A binder for this site on a bacterial thioesterase domain-containing protein faces a mixed chemical problem: it must hydrogen-bond to an exposed strand edge while covering a neighbouring surface of glycines, hydrophobic groups and charges. All structures and binding outcomes here are computed predictions, not measurements.

Target: MESTKDYRQLPNSSDHYCFGCSPLNPSGLQMNFFADQNTVISNVTIPDHLCGWSNIAHGGVLTTILDEIMSWAALHFIKRITMTRSMNIEFIKPVYIRNPLKAEGKVLEITGKHDAVMEGILYNDKGVACAKSTARFAIFSPKVAKRFGIADDNSLNFFANVFGIK

Starting 79-residue minibinder: DPLLSGAWSFQVRHAARQLGMDLVEIPEDNNDRVKQARLRKRLPDGESLIQDIKVERLKNPDGKSASLNIEFRFSPEKN

Structure prediction before any mutation:
């Protein structure tokens, strides 16, 4: 584990049932997020009920971890509402349930007023990359996001409180 | 294909539970490389938001690892 003294924990809200991040969803991952100047990280362990084949983690769970870490990084660093447009995920090594993982997300490029490229990498407890993703994210104002039904008042309050997005 | 089907079903469930969307169509041309879904969320103004999910299994050059490409296309639906 690299030094964590330069990381700060990002706030989370307890009034939602998000699969990846909600502390209230017992069926979810309950991820907590920390940030430094260009990276968001989360330490996560996949529970038994989310396994795919035998004790190997379900690929859909890995995809969700990567989407979640990239989404938090996008919201935190870009300070605008974002939504995943596409993801490429490479599954490099098996990921086992109950083993500690480190997810990392960062902005690779803001490609225009409305688009960004994000990167997510999942490491096992030996520091080895087990899955990685590059993704395109759409960027919206809160007004546009609400008009298209991408965000509602609860999620806009969450984004304002957690990320300072107006 | 368990990787493709698992990721697809997980993304459909995520849209249903986290985004409040209803699955309205599974195209019949799904196969071992591509699975798709159409979901819909009714909005208070009487319009609907459509999400089309496409999950595609890709072959990596090394032949040993697997890749997925996932697209989320959002569009309005006119009634």
């Amino acid at each position: 584990m690299e030094s964590t003294k330069d990381y700060r924990q990002l706030p989370n809200s307890s009034d939602h049932y998000c699969f990846g991040c909600s502390p209230l969803n017992p069926s979810g991952l309950q991820m907590n997020f920390f940030a430094d100047q260009n990276t968001v990280i989360s330490n996560v362990t996949i529970p038994d009920h989310l396994c795919g084949w035998s004790n190997i983690a379900h690929g859909g769970v890995l995809t969700t971890i990567l989407d979640e870490i990239m989404s938090w990084a996008a919201l935190h660093f870009i300070k605008r509402i974002t939504m995943t447009r596409s993801m490429n995920i490479e599954f490099i090594k098996p990921v086992y349930i109950r083993n500690p993982l480190k997810a990392e997300g960062k902005v690779l490029e803001i490609t225009g007023k409305h688009d960004a490229v994000m990167e997510g990498i999942l490491y096992n407890d030996k520091g080895v990359a087990c899955a990685k993703s590059t993704a395109r994210f759409a960027i919206f104002s809160p007004k546009v996001a609400k008009r298209f039904g991408i965000a509602d008042d609860n999620s806009l309050n969450f984004f304002a409180n957690v990320f300072g997005i107006k | 294909d368990p990787l493709l089907s698992g990721a697809w079903s997980f993304q459909v469930r995520h849209a249903a539970r986290q985004l409040g969307m209803d699955l309205v169509e599974i195209p019949e041309d799904n196969n071992d490389r591509v699975k798709q879904a159409r979901l819909r969320k009714r909005l208070p103004d009487g319009e609907s938001l459509i999400q089309d999910i496409k999950v595609e299994r890709l072959k990596n050059p090394d032949g040993k690892s697997a890749s997925l490409n996932i697209e989320f296309r959002f569009s309005p639906e006119k009634n």

The binder's fourth strand pairs with the target between Arg85 and Phe91, and its first helix lies against target Phe19, Gly60 and Val61. Each variant is made from and compared with the reference, the best design so far.

## Variant 1

Binder Arg17 has no steady contact; Ile70 pairs backbones with target Met87 and rests on Ile89. Do arginine 17 to methionine and isoleucine 70 to arginine tighten or loosen the complex?

Result: The modelled complex loosens greatly. The binder shifts, Arg70 pairs with target Arg85, and neighbouring strand bonds break. A charge probably suits this hydrophobic spot poorly.

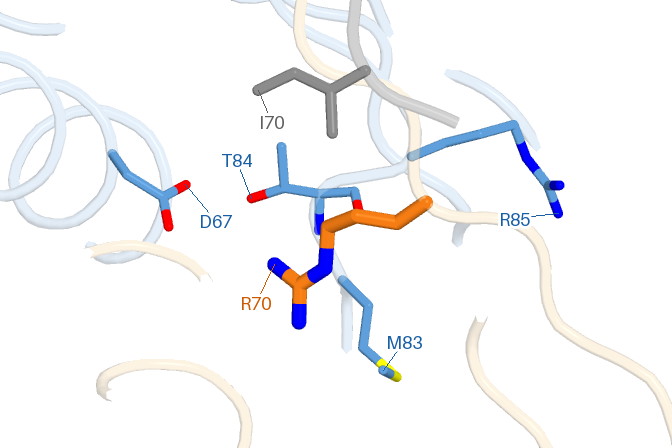
Isoleucine 70 to arginine, overlaid near target Asp67 and Arg85, with the old side chain gray, the new orange and the target blue. Here and below, any dashes link polar atoms that lie close in one sampled model; a bond that most other predictions lack is treated as absent in the text.

## Variant 2

Along from Ile70, binder Leu68 pairs with target Ile89 and covers Phe91. How do leucine 68 to methionine and isoleucine 70 to asparagine affect recognition?

Result: Predicted recognition suffers severely, and the binder cannot be placed reliably. Polarity at position 70 is again a suspect, though neither edit is isolated.

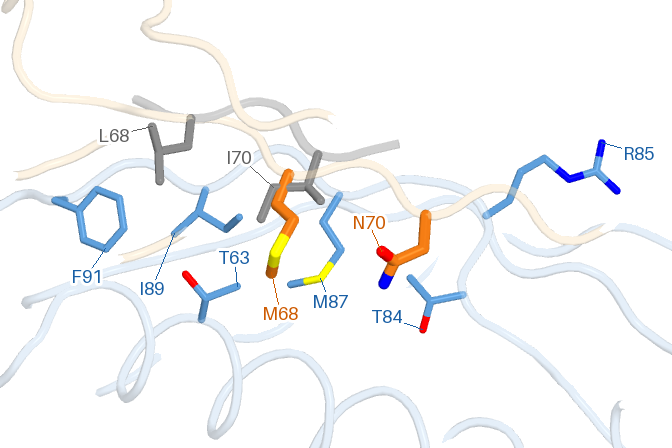
Leucine 68 to methionine and isoleucine 70 to asparagine, overlaid near target Met87, Ile89 and Phe91.

## Variant 3

Binder Ser65 hydrogen-bonds to target Glu90, while Ile70 meets target Ile89. Would serine 65 to proline with isoleucine 70 to valine be preferred over the reference?

Result: No; predicted binding is similar, and the reference stays. Pro65 meets target Ile92, and Val70 keeps its backbone bond, suggesting that a smaller hydrophobic side chain suffices.

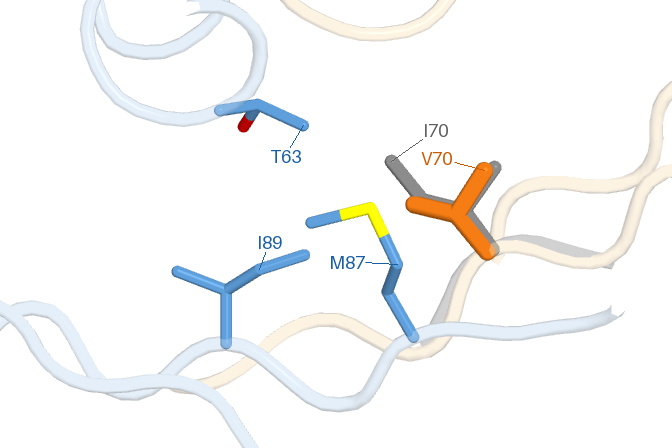
Isoleucine 70 to valine beside target Thr63, Met87 and Ile89.

## Variant 4

Binder Glu71 grazes target Arg85 and Ser86; Phe74 rests on target Met83. Does binding get worse or better with glutamate 71 to glutamine and phenylalanine 74 to tyrosine?

Result: Better, the model predicts, and both edits are kept. Their own contacts change little and do not explain the gain, although binder Asn69 now hydrogen-bonds to target Met87 and Asn88.

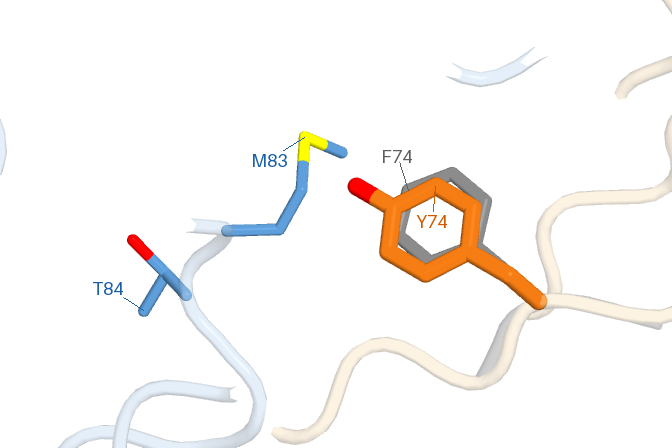
Phenylalanine 74 to tyrosine beside target Met83 and Thr84.

## Variant 5

Binder Phe10 covers target Phe19, Gly60 and Val61; His14 has no steady partner. In which direction do phenylalanine 10 to methionine and histidine 14 to arginine push binding?

Result: Upward in the prediction, and both carry forward. Met10 still covers target Phe19 and Gly60, while Arg14 reaches target Thr64 and forms salt bridges with Asp67 and Glu68. This charge pairing plausibly contributes.

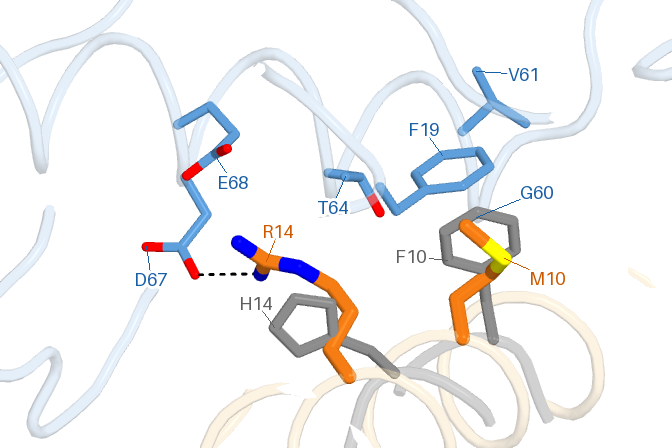
Phenylalanine 10 to methionine and histidine 14 to arginine beside target Phe19, Gly60, Asp67 and Glu68.

## Variant 6

Binder Leu58 brushes target Asn88, and Leu68 covers target Phe91. Do leucine 58 to phenylalanine and leucine 68 to lysine tighten or loosen the complex?

Result: The modelled complex loosens greatly, with no dependable arrangement. Lysine's charge is probably costly against the aromatic ring.

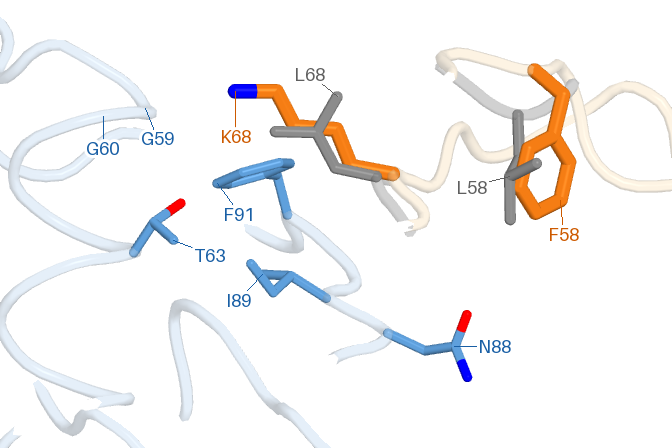
Leucine 58 to phenylalanine and leucine 68 to lysine with target Asn88, Ile89 and Phe91.

## Variant 7

Binder Met10 lies on target Phe19 and Gly60; Ser67 skims target Ile89 and Glu90. What do methionine 10 to alanine and serine 67 to threonine do to recognition?

Result: Predicted recognition suffers badly. The helix moves toward target Phe158 and Val162, and binder Arg14 loses target Asp67. Alanine, left without steady contact, seems too short to anchor the helix.

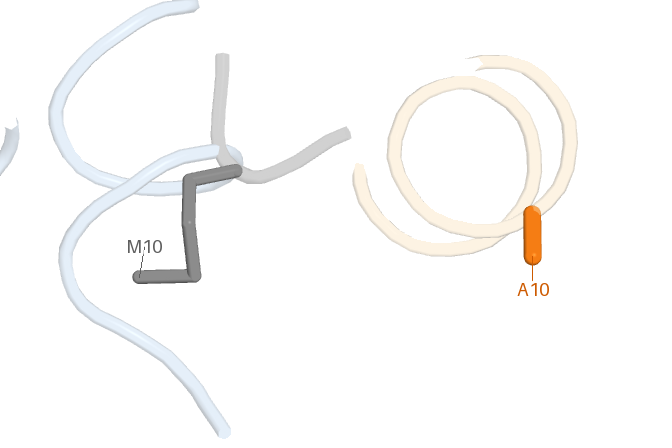
Methionine 10 to alanine, with the binders overlaid.

## Variant 8

Binder Ala7 grazes target Gly60 and Thr63; Tyr74 rests on target Met83. Would alanine 7 to valine with tyrosine 74 to tryptophan be preferred?

Result: No; computed binding is about equal, so neither is kept. Val7 meets target Gly59 and Trp74 retains target Met83, but binder Met10 leaves target Phe19, perhaps offsetting the gain.

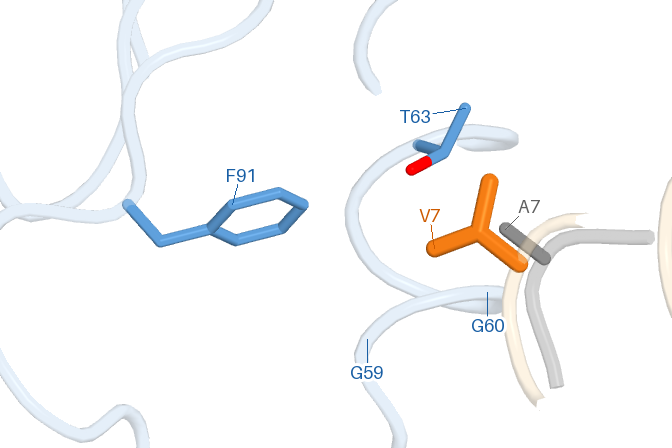
Alanine 7 to valine beside target Gly59, Gly60 and Thr63.

## Variant 9

Binder Ala7 sits by target Gly60, and Arg17 brushes target Tyr17 and Asn25. Is binding worse or better with alanine 7 to asparagine and arginine 17 to tyrosine?

Result: Far worse, by prediction. Neither new residue finds a steady partner, and the displaced binder loses contacts at Met10 and Arg14. Polar asparagine may fit poorly against the target's glycines.

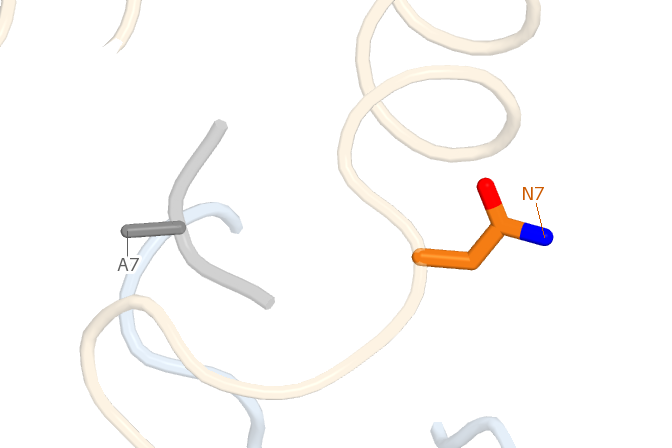
Alanine 7 to asparagine, with the binders overlaid.

## Variant 10

Binder Arg14 bridges target Asp67 and Glu68; Leu58 skims target Asn88. Which way do arginine 14 to tyrosine and leucine 58 to serine push binding?

Result: Downward in the model. Ser58 keeps the faint contact, but Tyr14 only grazes target Glu68. The lost salt bridges are the likely cause.

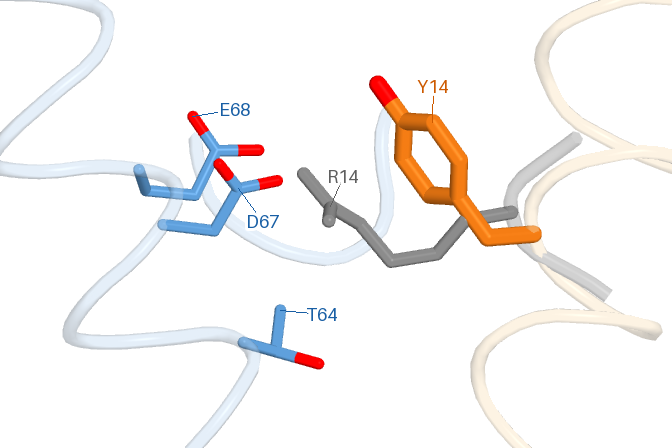
Arginine 14 to tyrosine beside target Thr64, Asp67 and Glu68.

## Variant 11

Binder Gln18 has no steady contact in this reference; Leu49 rests on target Ile150. Do glutamine 18 to arginine and leucine 49 to methionine tighten or loosen the complex?

Result: The modelled complex tightens, and this becomes the reference. Arg18 only brushes target Glu68 and Ser71. Binder Met49 and Leu43 meet target Phe148, and binder Leu19 meets target Ile150, so fuller hydrophobic packing may be responsible.

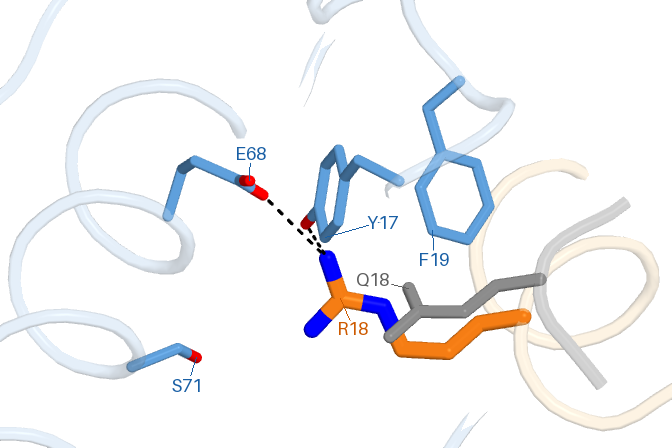
Glutamine 18 to arginine beside target Phe19, Glu68 and Ser71.

## Variant 12

Binder Arg14 pairs with target Asp67 and Glu68; Leu19 covers target Met83 and Ile150. How do arginine 14 to glutamate and leucine 19 to glutamine affect recognition?

Result: Predicted recognition suffers greatly. The binder shifts, leaving Glu14 unpartnered and Gln19 just reaching target Gly20. Charge repulsion and lost hydrophobic cover could both contribute.

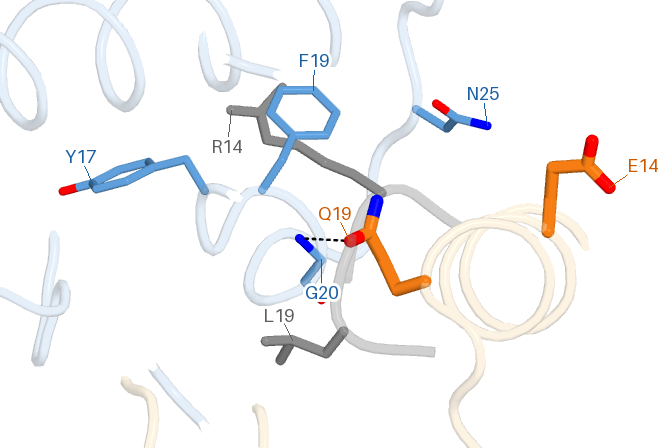
Arginine 14 to glutamate and leucine 19 to glutamine, overlaid near target Tyr17, Phe19 and Gly20.

## Variant 13

Binder Ser65 lightly touches target Glu90 and Phe91; Ala66 pairs backbones with the latter. Would serine 65 to aspartate with alanine 66 to methionine be preferred?

Result: No, the reference is predicted to bind far better. Met66 keeps the backbone bond and leans on target Phe91, but the binder shifts and loses helix contacts. Repulsion between Asp65 and target Glu90 is a plausible cause.

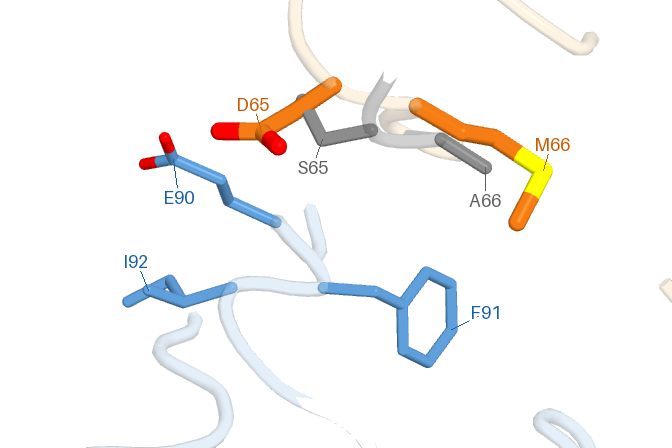
Serine 65 to aspartate and alanine 66 to methionine beside target Glu90, Phe91 and Ile92.

## Variant 14

Binder Pro2 hydrogen-bonds through its backbone to target His58; Arg17 grazes target Phe19 and Asn25. Does binding get worse or better with proline 2 to glutamate and arginine 17 to tyrosine?

Result: Most likely neither, the model suggests, and the reference stays. Glu2 loses the bond, while binder Tyr17 bonds to the backbone of target Tyr17 and Cys18. This tolerance points toward Asn7 as the trouble in variant 9.

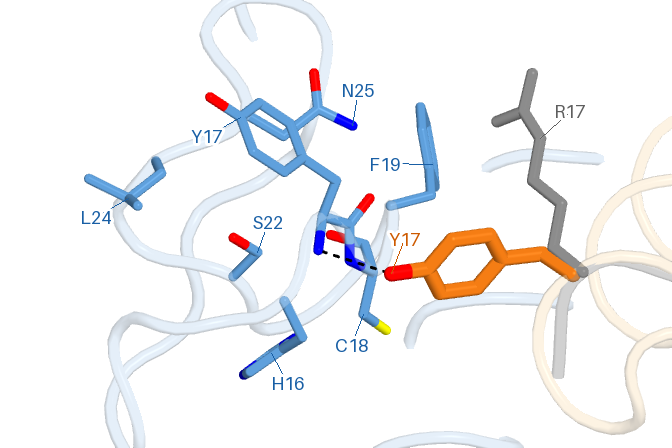
Arginine 17 to tyrosine beside target Tyr17, Cys18 and Phe19.

## Variant 15

Binder Ser65 sits by target Glu90; Phe72 covers target Thr84 and Arg85, pairing backbones with the latter. In which direction do serine 65 to glutamate and phenylalanine 72 to tryptophan push binding?

Result: Sharply downward in the prediction, with no reliable placement to inspect. Another acid near target Glu90, or the bulkier ring, could be responsible.

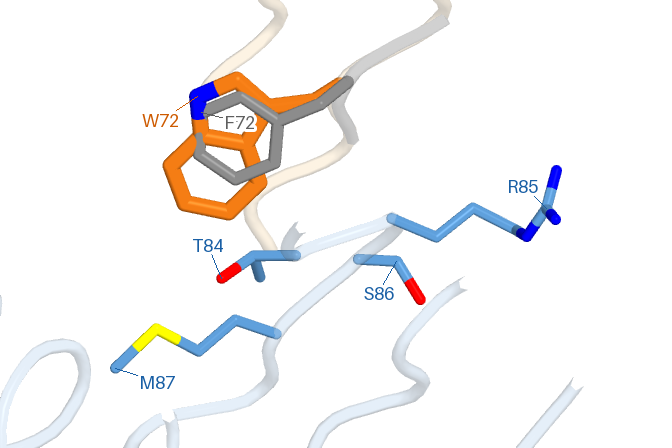
Phenylalanine 72 to tryptophan with target Thr84, Arg85 and Met87.

## Variant 16

Binder Arg17 skims target Phe19 and Asn25; Lys41 hydrogen-bonds to the backbone of target Gly149. Do arginine 17 to glutamate and lysine 41 to phenylalanine tighten or loosen the complex?

Result: The modelled complex loosens greatly. Phe41 meets target Ala151, Glu17 has no steady partner, and the helix moves toward target Phe158 and Val162. The lost hydrogen bond or the added negative charge may matter.

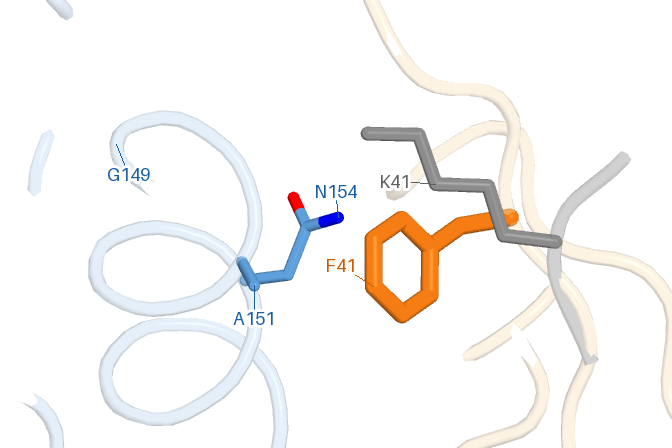
Lysine 41 to phenylalanine beside target Gly149, Ala151 and Asn154.

## Variant 17

Binder Arg18 brushes target Glu68 and Ser71; Ser65 grazes target Glu90 and Phe91. Would arginine 18 to glutamine with serine 65 to proline be preferred?

Result: No; predicted binding is about the same. Gln18 rests on target Cys18 and Pro65 on target Ile92. Arg18 thus looks dispensable, hinting, without proof, that Met49 matters more in variant 11.

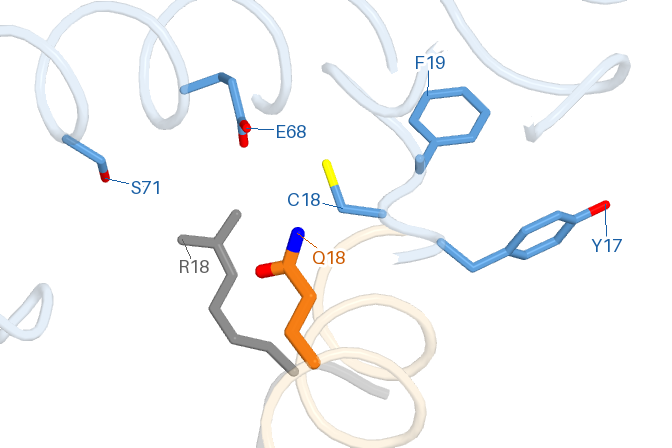
Arginine 18 to glutamine beside target Cys18, Glu68 and Ser71.

## What this target wants

The best design is variant 11, predicted to bind far better than the start. It carries Met10, Arg14, Arg18, Met49, Gln71 and Tyr74.

Final sequence: DPLLSGAWSMQVRRAARRLGMDLVEIPEDNNDRVKQARLRKRLPDGESMIQDIKVERLKNPDGKSASLNIQFRYSPEKN

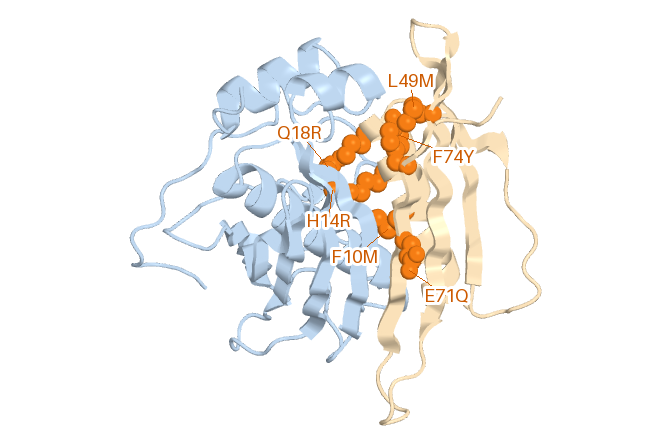
The final complex, with the target pale blue, the binder pale orange and side chains that differ from the start as orange spheres.

The predictions favor a binder strand whose positions 66, 68, 70 and 72 pair with the target's edge. Leucine at 68 and isoleucine or valine at 70 suit the face bearing target Ile89 and Phe91, followed by binder Phe72 and an aromatic residue at 74 against target Met83.

On the binder's helix, they favor a small hydrophobic residue at 7, a larger one at 10 over target Gly60, and arginine at 14 facing target Asp67 and Glu68. Hydrophobic binder residues at 19, 43 and 49 cover target Met83, Phe148 and Ile150, with binder Lys41 bonding to the nearby backbone.

They disfavor polar or charged replacements at binder positions 7, 19, 68 and 70, alanine at 10, loss of the positive charge at 14, and acids at 65. Because every variant pairs two edits, these preferences remain inferences.